A phenylalanine on a helix is the most distinctive residue of this site on a bacterial winged helix-turn-helix transcriptional regulator. The surrounding surface includes a polar loop, short strands and another helix bearing proline, valine and glutamine side chains.

Target sequence: MLDDDPVFKALADPVRRLLLDLLFAQDGRSLGELDAAVNEHTEMTRFGVSKHLRQLENAGLVLTRKRGRTKHHYLNPVPIQQIHQRWIGKYTERAGIASVLLGMKEHLEQSPDEPKRPGHEPKDES

Starting antibody Fv: VH: QVQLVQSGAEVKKPGASVKVSCKASGYTFTSYFMHWVRQAPGQGLEWMGYIDPALGLTNYHQNFKDRVTMTRDTSISTAYMELSRLRSDDTAVYYCARDLDDPFSLYVVDPWGQGTTVTVSS VL: DIVMSQSPSSLSASVGDRVTITCKSSQSDDWSKYLQYFIAWYQQKPGKSPKLLIYWASKRASGVPDRFSGSGSGTDFTLTISSLQPEDFATYYCQQTLIGRTFGQGTKLEIK

Computed backbone of the complex, before any changes:
């Protein structure tokens, strides 16, 4: 329980989530490369980006490797997956169970000409 | 069903370039990274890089960074790998391979294309 | 890049045998505890493209027979075939995807 707090705190910032997405798309980036990519979306100093990367590294979400004087950053999704398996996954399973139950209800109540259109926000309303 | 169908064998001279294609079908082309891996005769597998087909962003292994270009054409669900300034030790089978369909698996690949033999000889 | 070393480089076995192939990282660091989540095993038959067998060190890919199993943690990983079948004669590669995407040198499994 307490071991997950640093991960949740790290994820609670939109710049840090952006950095994770950038590393998902292209890992092995230096601070300079990540700073440039972040500044395509928001104005932030290199010091600010460096601080966010350190917070992600401290939470275990970013791994680093030095090559000479340059540090390269890699995405580590394992802490997120562990939270999914321990906690978030039950909500996904409940959503799947709800979908099965709704399918059974629709089958039992089915009219040949009655279409079901999940094109509006119905999934969370059931 | 997912399929990756690659272009045919190529014979090239040193100094030339080769461009291998990989046509994808059976899935949403832009949803999965496409990797390129090569295998010299009698040798193991060597990762060359990947492309994100949605954005066109690439990540190249440092050994190929200055000679490889990976591109795609989303309108025909096709990825391309071009290797320039060919040397005899570039003789290999070149594979495309798609990211595995598992949301928590990074950079593991399945399925693979059938491979394209590139022979570089004088 | 992390270097992965496979052993043995080749072996001969009979149908029905239990076979074990190992894959070891030469590097060890604080992040080695995550390496198992980035280990995959591939099978390649002569003249064919590789096929994924195992990922996350121990999870079988879809359609892979349960005689194939993977294990390991830290820097040491194994692939086991519990009862060798005629179609299992192939070359096997491990791969790590944690830092870089490097393959082991391969293990050729031949029929005795």
């Amino acid at each position: 329980m307490l071991d997950d707090d640093p991960v949740f705190k790290a994820l609670a910032d939109p710049v840090r989530r952006l950095l994770l997405d950038l590393l998902f798309a292209q890992d092995g980036r230096s601070l300079g490369e990540l700073d440039a990519a972040v500044n395509e979306h928001t104005e932030m100093t290199r010091f600010g980006v460096s601080k966010h990367l350190r917070q992600l590294e401290n939470a275990g979400l970013v791994l680093t490797r030095k090559r000479g004087r340059t540090k390269h950053h890699y995405l580590n999704p394992v802490p997120i997956q562990q939270i999914h398996q321990r906690w978030i996954g039950k909500y996904t399973e409940r959503a799947g169970i709800a979908s099965v139950l709704l399918g059974m209800k629709e089958h039992l109540e089915q009219s040949p000409d009655e279409p079901k259109r999940p094109g509006h926000e119905p999934k969370d309303e059931s | 069903q997912v399929q990756l169908v690659q272009s045919g064998a190529e014979v090239k001279k040193p100094g030339a370039s080769v461009k291998v294609s990989c046509k994808a079908s059976g899935y949403t082309f832009t949803s999965y990274f496409m990797h390129w891996v090569r295998q010299a005769p009698g040798q193991g597998l060597e990762w060359m890089g990947y492309i994100d087909p949605a954005l066109g962003l690439t990540n190249y292994h440092q050994n190929f960074k200055d000679r490889v270009t990976m591109t795609r054409d989303t309108s025909i669900s096709t990825a391309y790998m071009e290797l320039s300034r060919l040397r005899s030790d570039d003789t290999a089978v070149y594979y495309c391979a798609r990211d595995l369909d598992d949301p928590f698996s990074l950079y593991v690949v399945d399925p693979w294309g059938q491979g394209t033999t590139v022979t570089v000889s004088s | 890049d992390i270097v992965m070393s496979q052993s043995p480089s080749s072996l001969s076995a009979s149908v029905g045998d239990r076979v074990t192939i190992t894959c070891k990282s030469s590097q060890s660091d604080d992040w080695s505890k995550y390496l198992q989540y980035f280990i995959a095993w591939y099978q390649q038959k002569p003249g064919k493209s590789p096929k994924l067998l195992i990922y996350w060190a121990s999870k079988r890919a879809s359609g892979v027979p349960d005689r194939f199993s993977g294990s390991g943690s830290g820097t040491d990983f194994t692939l086991t075939i519990s009862s060798l079948q005629p179609e299992d004669f192939a070359t096997y590669y491990c791969q790590q995807t944690l830092i870089g995407r490097t393959f082991g040198q391969g293990t050729k499994l031949e029929i005795k």

Numbering is sequential along each chain. Binder residues are marked VH or VL, and unmarked residues belong to the target. Every structure and outcome was computed, and none was confirmed by experiment. Each mutant was compared with the reference, the best design up to that point.

At the start, VH Phe33 and VH Leu106 lay against Phe24, while the second VH loop met Ala25, Gln26 and Asp27. Aromatic residues of the first VL loop gathered around Val78, and VH Phe104 rested on Gln81 and His84.

## VL I99L + R101H

In the third VL loop, VL Ile99 lay against Tyr74, and VL Arg101 formed a salt bridge with Asp27. With leucine and histidine in their places, computed binding went down sharply. No reliable complex was modelled. Histidine is shorter than arginine and mostly neutral, so a lost salt bridge is plausible, although either swap could have been responsible.

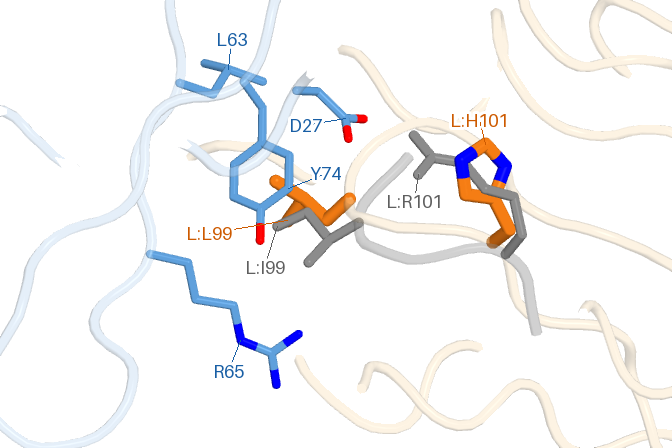
VL I99L + R101H near Asp27, Leu63, Arg65 and Tyr74, with old side chains in gray, new ones in orange and target residues in blue. These views use one predicted model apiece and draw its polar contacts as dashes; the text follows the consensus of the predictions, so the two can differ.

## VH T58E

VH Thr58, whose backbone hydrogen-bonded to Gln26, became glutamate. The mutant ranked about level with the reference and was set aside. The pose shifted but the bond survived, presumably because a main-chain contact depends little on the side chain.

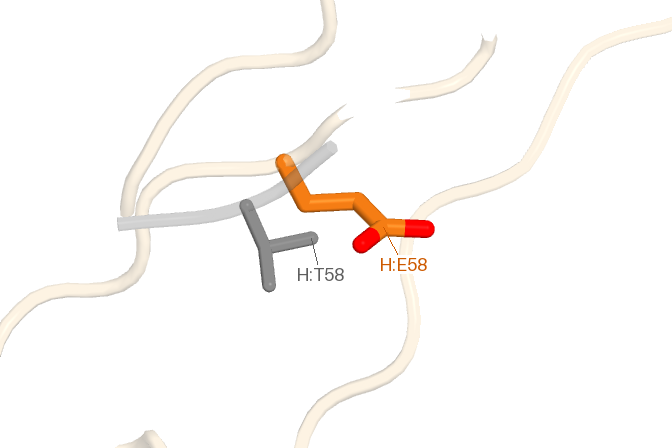
VH T58E, with no target residue near enough to be drawn.

## VH L106W + VL W56V

Tryptophan replaced VH Leu106, which sat among Phe24, Leu75 and Pro77, and valine replaced VL Trp56, which leaned on Gln81. Computed binding was essentially unchanged, and neither swap was kept. VH Trp106 met Phe24, Pro77 and Gln81, VL Val56 made no lasting contact, and VL Tyr34 left Leu63. The site seemed to accommodate the larger ring, though opposing effects may have cancelled.

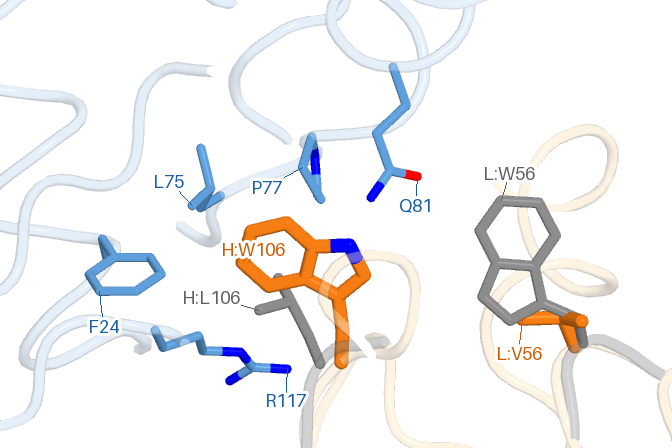
VH L106W + VL W56V near Phe24, Leu75, Pro77 and Gln81, with the old binder laid onto the new pose.

## VH N59T

VH Asn59 lay against Gln26 and hydrogen-bonded to Asp27 before it was exchanged for threonine. The mutant scored about the same as the reference, which stayed in place. Threonine only grazed Gln26, while VH Phe104 picked up Ile80. The lost hydrogen bond may have been worth little, as often happens where water can substitute.

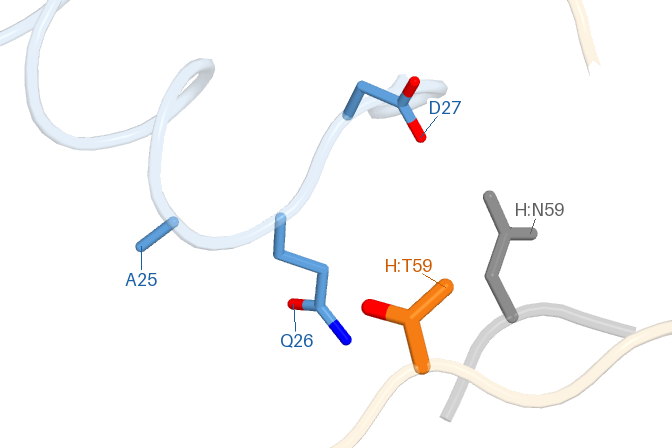
VH N59T beside Ala25, Gln26 and Asp27.

## VH Y107H

In the third VH loop, histidine replaced VH Tyr107, which only brushed Leu23, Phe24 and Asp27. The mutant came out ahead in the prediction and became the reference. VH His107 had no persistent target contact, the pose moved, and VL Trp56 drew back from Gln81. These contacts do not explain the gain, though a smaller ring may have let the loop settle more comfortably.

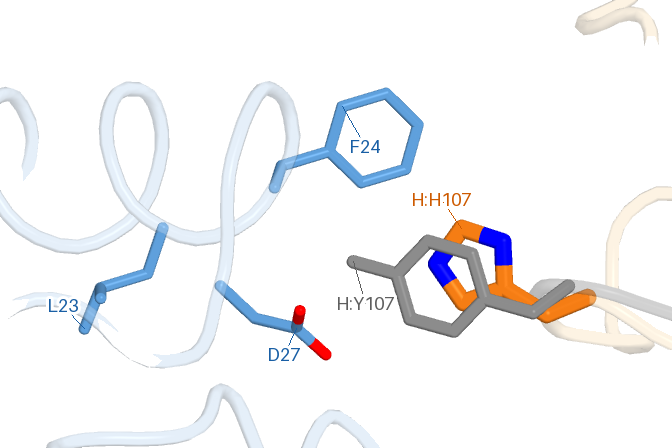
VH Y107H near Leu23, Phe24 and Asp27.

## VL Y34V

VL Tyr34, which now covered Asn76 and Val78, was changed to valine. The swap was predicted to impair binding severely, and the binder could not be placed with confidence. A short, branched side chain probably could not span the surface that the ring had covered at the start of the target helix.

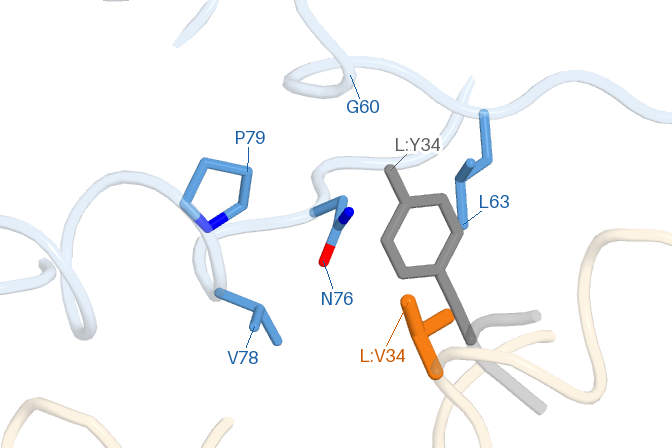
VL Y34V near Leu63, Asn76 and Val78.

## VL W56S

Serine replaced VL Trp56, by now only in glancing contact with Gln81. Computed binding held about steady, and the tryptophan was retained. Serine had no stable partner, while in the shifted pose VH Gln62 reached Arg67 and VL Ile99 reached Leu63. Together with the earlier valine, this suggested that the position was peripheral.

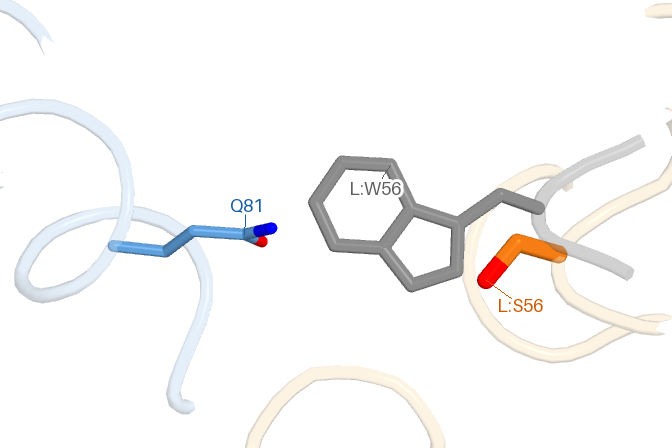
VL W56S beside Gln81.

## VL Q27Y + Y37L

In the first VL loop, VL Gln27 hydrogen-bonded to Arg65, and VL Tyr37 rested on Val78. The mutant carrying tyrosine and leucine, respectively, ranked far worse. It gave no dependable pose. Losing the amide that met Arg65, the ring over Val78, or both could account for the drop.

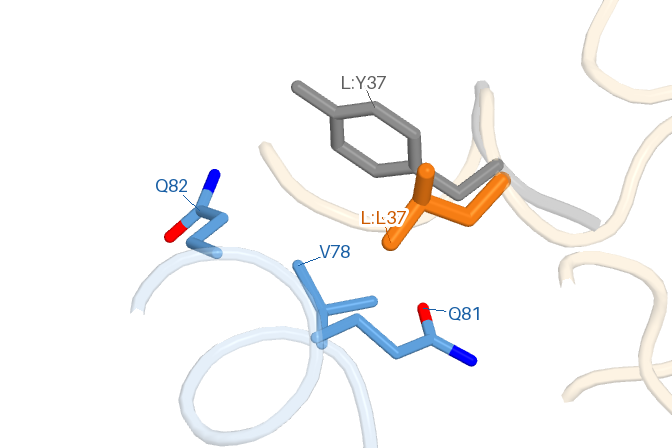
VL Y37L near Val78, Gln81 and Gln82, with the mutant laid onto the earlier design's pose.

## VL F38A

VL Phe38, which lay over Pro77 and Val78, was cut back to alanine. The mutant scored below the reference. Alanine no longer held either residue, and VH Leu106 lost Phe24 as the pose shifted. VL Tyr37 gained a hydrogen bond to Gln82 and VL Trp56 returned to Gln81, but these apparently could not make up for uncovering a nonpolar patch.

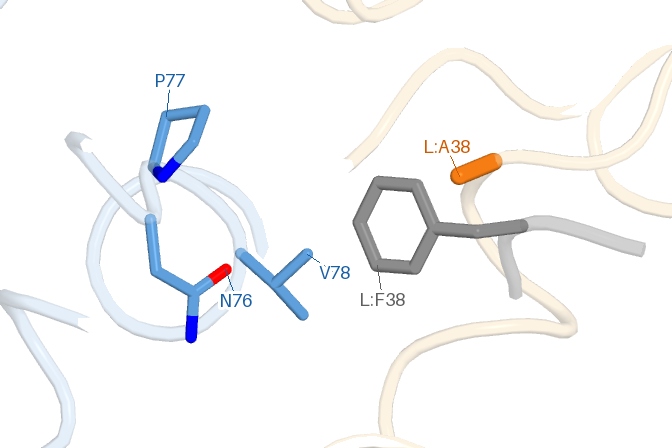
VL F38A beside Asn76, Pro77 and Val78.

## VH F33I

In the first VH loop, isoleucine replaced VH Phe33, which pressed against Phe24 and Ala25. Computed binding went down. Isoleucine merely skimmed Phe24, although the shifted binder gained contacts elsewhere with Leu75, Gln81 and the Asp27 backbone. Hydrophobicity alone seemed insufficient here, and a flat ring probably fitted the helix end better than a branched chain.

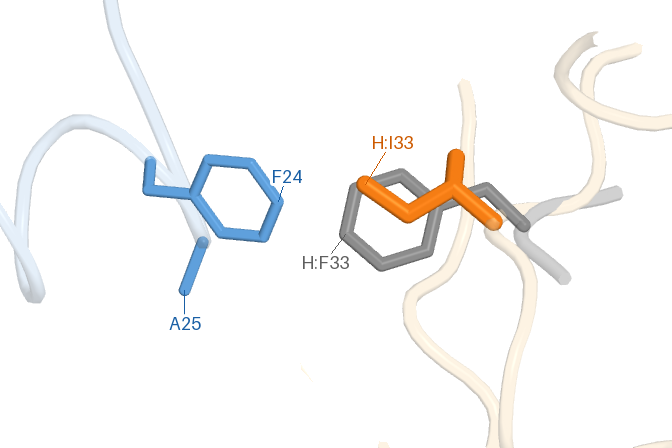
VH F33I beside Phe24 and Ala25.

## VH F33H + V109L

VH Phe33, still against Phe24 and Ala25, became histidine, and VH Val109, which had no regular target contact, became leucine. The pair was predicted to improve binding and was carried forward. VH His33 preserved the packing and added a hydrogen bond to the Phe24 backbone, while VH Leu109 stayed off the target. Elsewhere, VH Tyr50 bonded to the Asp27 backbone, VH Phe104 reached Ile80 and VH Leu106 reached Leu75. Helix ends often expose backbone carbonyls, which would suit a ring able to donate a hydrogen bond, but an indirect contribution from the leucine could not be excluded.

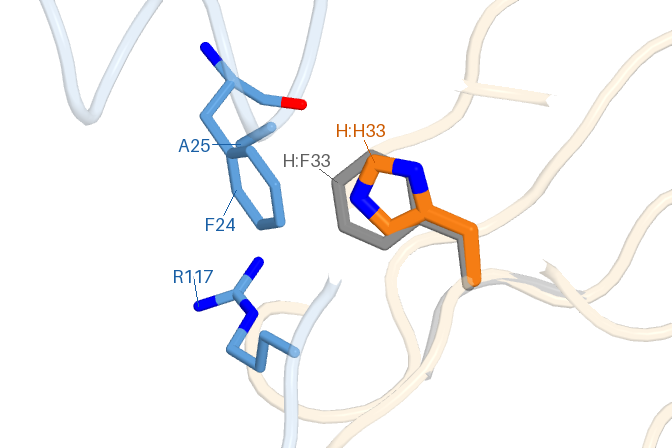
VH F33H near Phe24 and Ala25, with the old binder laid onto the new pose.

## VH H33G + F104L

Glycine replaced VH His33, the partner of Phe24 and Ala25, and leucine replaced VH Phe104, which lay along Ile80, Gln81 and His84. The mutant came out far behind in the prediction. Glycine lost both the packing and the backbone bond, and leucine kept Ile80 and Gln81 but missed His84. Removing a ring from each helix contact probably left too little surface buried, though the share of each swap is unknown.

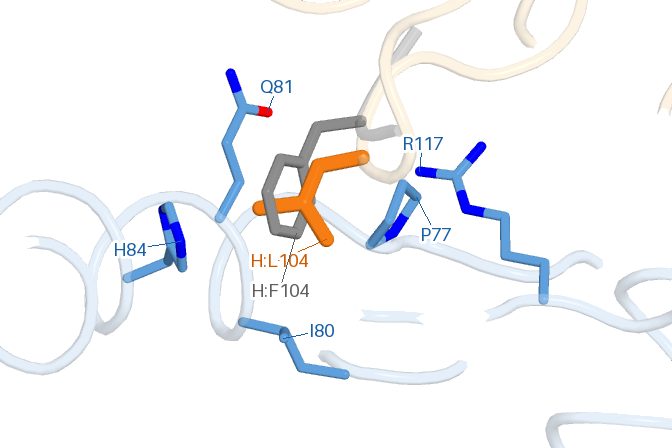
VH F104L among Pro77, Ile80, Gln81 and His84.

## VH D99Y + F104W

VH Asp99, which lacked a lasting target contact, became tyrosine, while VH Phe104, on Ile80, Gln81 and His84, became tryptophan. Computed binding went down steeply. The tyrosine found no partner, and the tryptophan lay against His84 and Pro118. VH Leu106 lost Phe24 and Leu75, although VH His107 gained a hydrogen bond to Gln81. Added bulk at either position may have pushed the third VH loop out of its seat.

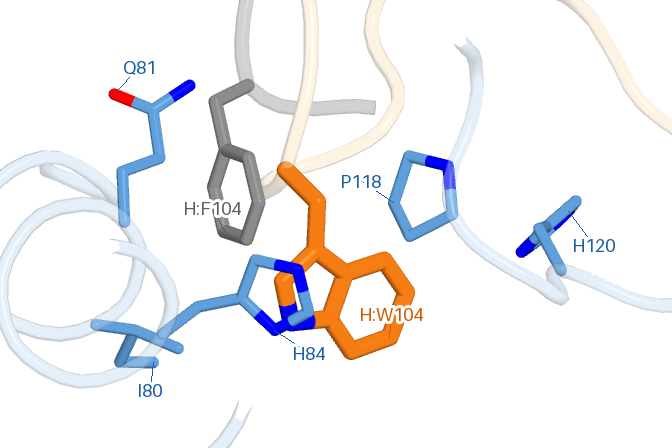
VH F104W near Ile80, Gln81, His84 and Pro118, with the old binder laid onto the new pose.

## VH H33P + F104G

Proline took the place of VH His33 at Phe24 and Ala25, and glycine that of VH Phe104 at Ile80, Gln81 and His84. This mutant scored far below the reference. Proline made no sustained contact, glycine offered only a backbone hydrogen bond to Gln81, and VH Tyr50 lost its bond to Ala25. The likely cost was again lost ring packing, with altered backbone flexibility a possible addition.

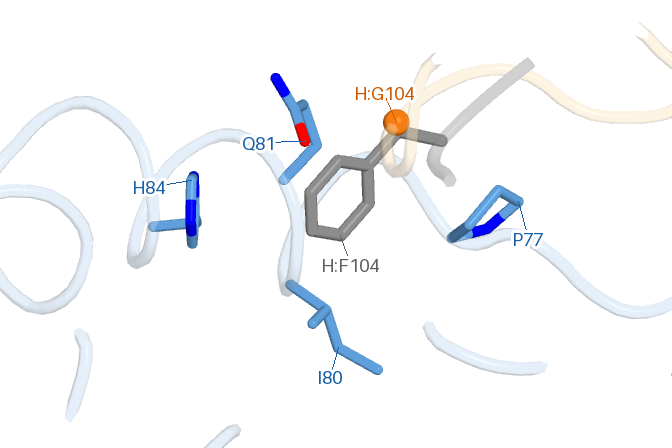
VH F104G among Pro77, Ile80, Gln81 and His84.

## VH D52Y

In the second VH loop, tyrosine replaced VH Asp52, which scarcely reached Ala25. The mutant ranked better and became the reference. The new ring lay against Phe24 and Ala25, and its neighbours adjusted. VH His33 traded packing on Ala25 for a hydrogen bond to its backbone, VH Tyr50 exchanged its bond to Ala25 for one to the Asp27 side chain, and VH Leu57 took over Gln26 from VH Asn59. An aromatic face probably suited this nonpolar spot better than a short carboxylate, which is costly to bury.

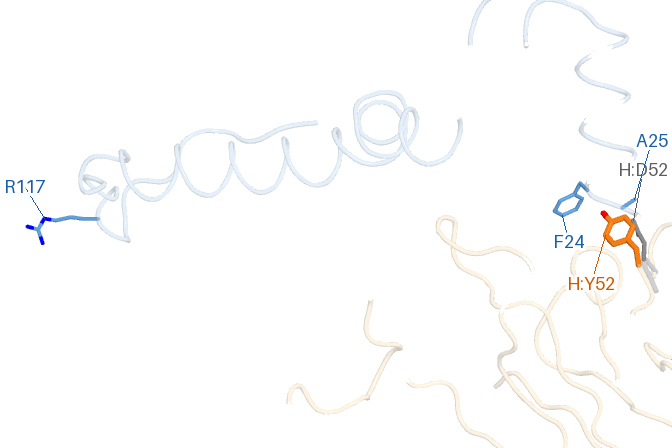
VH D52Y near Phe24, Ala25 and Arg117.

## VH H33F + S105A

VH His33, now bonded to the backbones of Phe24 and Ala25, reverted to phenylalanine, and VH Ser105, in faint contact with Gln81, became alanine. The swaps were predicted to impair binding. Phenylalanine covered Phe24 and Ala25 without hydrogen bonds, alanine had no steady partner, and the second VH loop slipped back toward its starting contacts. This supported a role for the polar ring of histidine, though the serine swap may also have contributed.

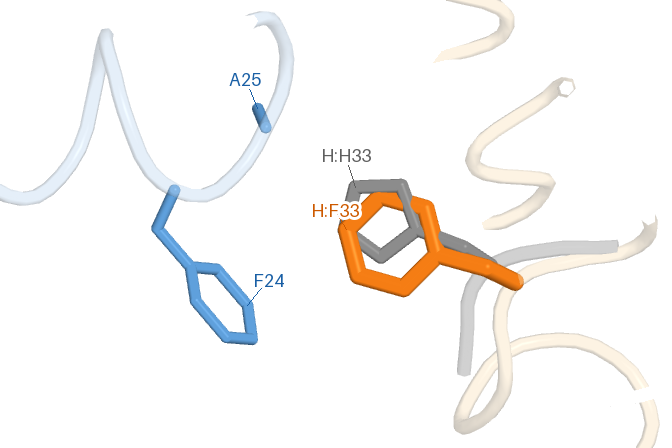
VH H33F beside Phe24 and Ala25.

## VL Y37R + R101L

Arginine replaced VL Tyr37, which rested on Val78, and leucine replaced VL Arg101, the salt-bridge partner of Asp27. The mutant came out behind in the prediction. VL Arg37 kept Val78 and hydrogen-bonded to Gln81, but VL Leu101 made no lasting contact. VH Pro103 also lost its backbone bond to Gln81, and VL Leu98 left Leu63. The missing charge pair is a likely cause, although VL Arg101 was never changed alone.

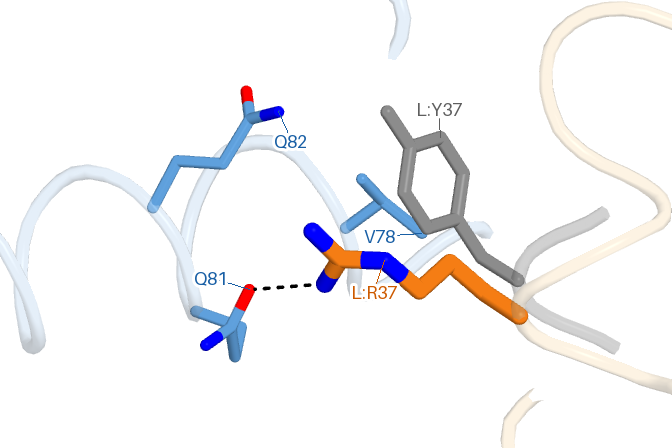
VL Y37R near Val78, Gln81 and Gln82.

## The resulting design and what the target favored

The best design carried VH F33H + D52Y + Y107H + V109L with an unchanged VL, and its predicted binding ranked far better than that of the start.

Final sequence: VH: QVQLVQSGAEVKKPGASVKVSCKASGYTFTSYHMHWVRQAPGQGLEWMGYIYPALGLTNYHQNFKDRVTMTRDTSISTAYMELSRLRSDDTAVYYCARDLDDPFSLHVLDPWGQGTTVTVSS VL: DIVMSQSPSSLSASVGDRVTITCKSSQSDDWSKYLQYFIAWYQQKPGKSPKLLIYWASKRASGVPDRFSGSGSGTDFTLTISSLQPEDFATYYCQQTLIGRTFGQGTKLEIK

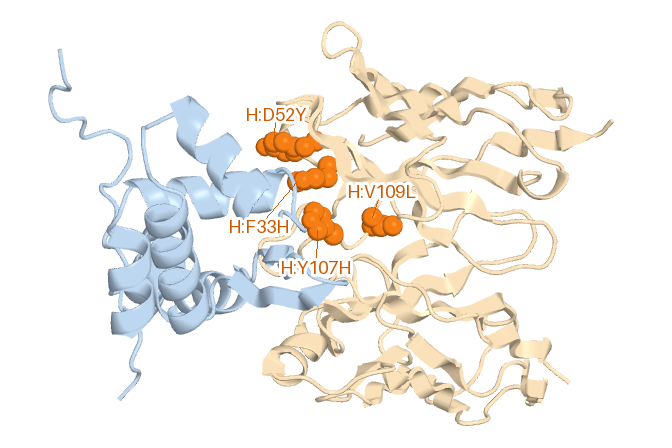
The whole final complex, with the target in pale blue, the binder in pale orange and side chains that differ from the start as orange spheres.

At Phe24 and Ala25, the predictions favored ring packing combined with hydrogen bonds to the target backbone, supplied by VH Tyr52 and VH His33. A large hydrophobic residue at VH 106 linked Phe24 to Pro77. Around Pro77 and Val78, they favored the aromatic VL Tyr34 and VL Phe38, each supported by a single swap. Paired swaps argued less directly for keeping VL Tyr37 on Val78, VH Phe104 along the Gln81 helix and the positive charge of VL Arg101 opposite Asp27. Histidine was preferred to tyrosine at VH 107, without a clear contact to explain it.

VH 58, VH 59 and VL 56 tolerated the replacements tried. The predictions disfavored trading the central rings for small or branched side chains, and they also went against the mutants that removed the Asp27 salt bridge or enlarged VH 99 and VH 104 together.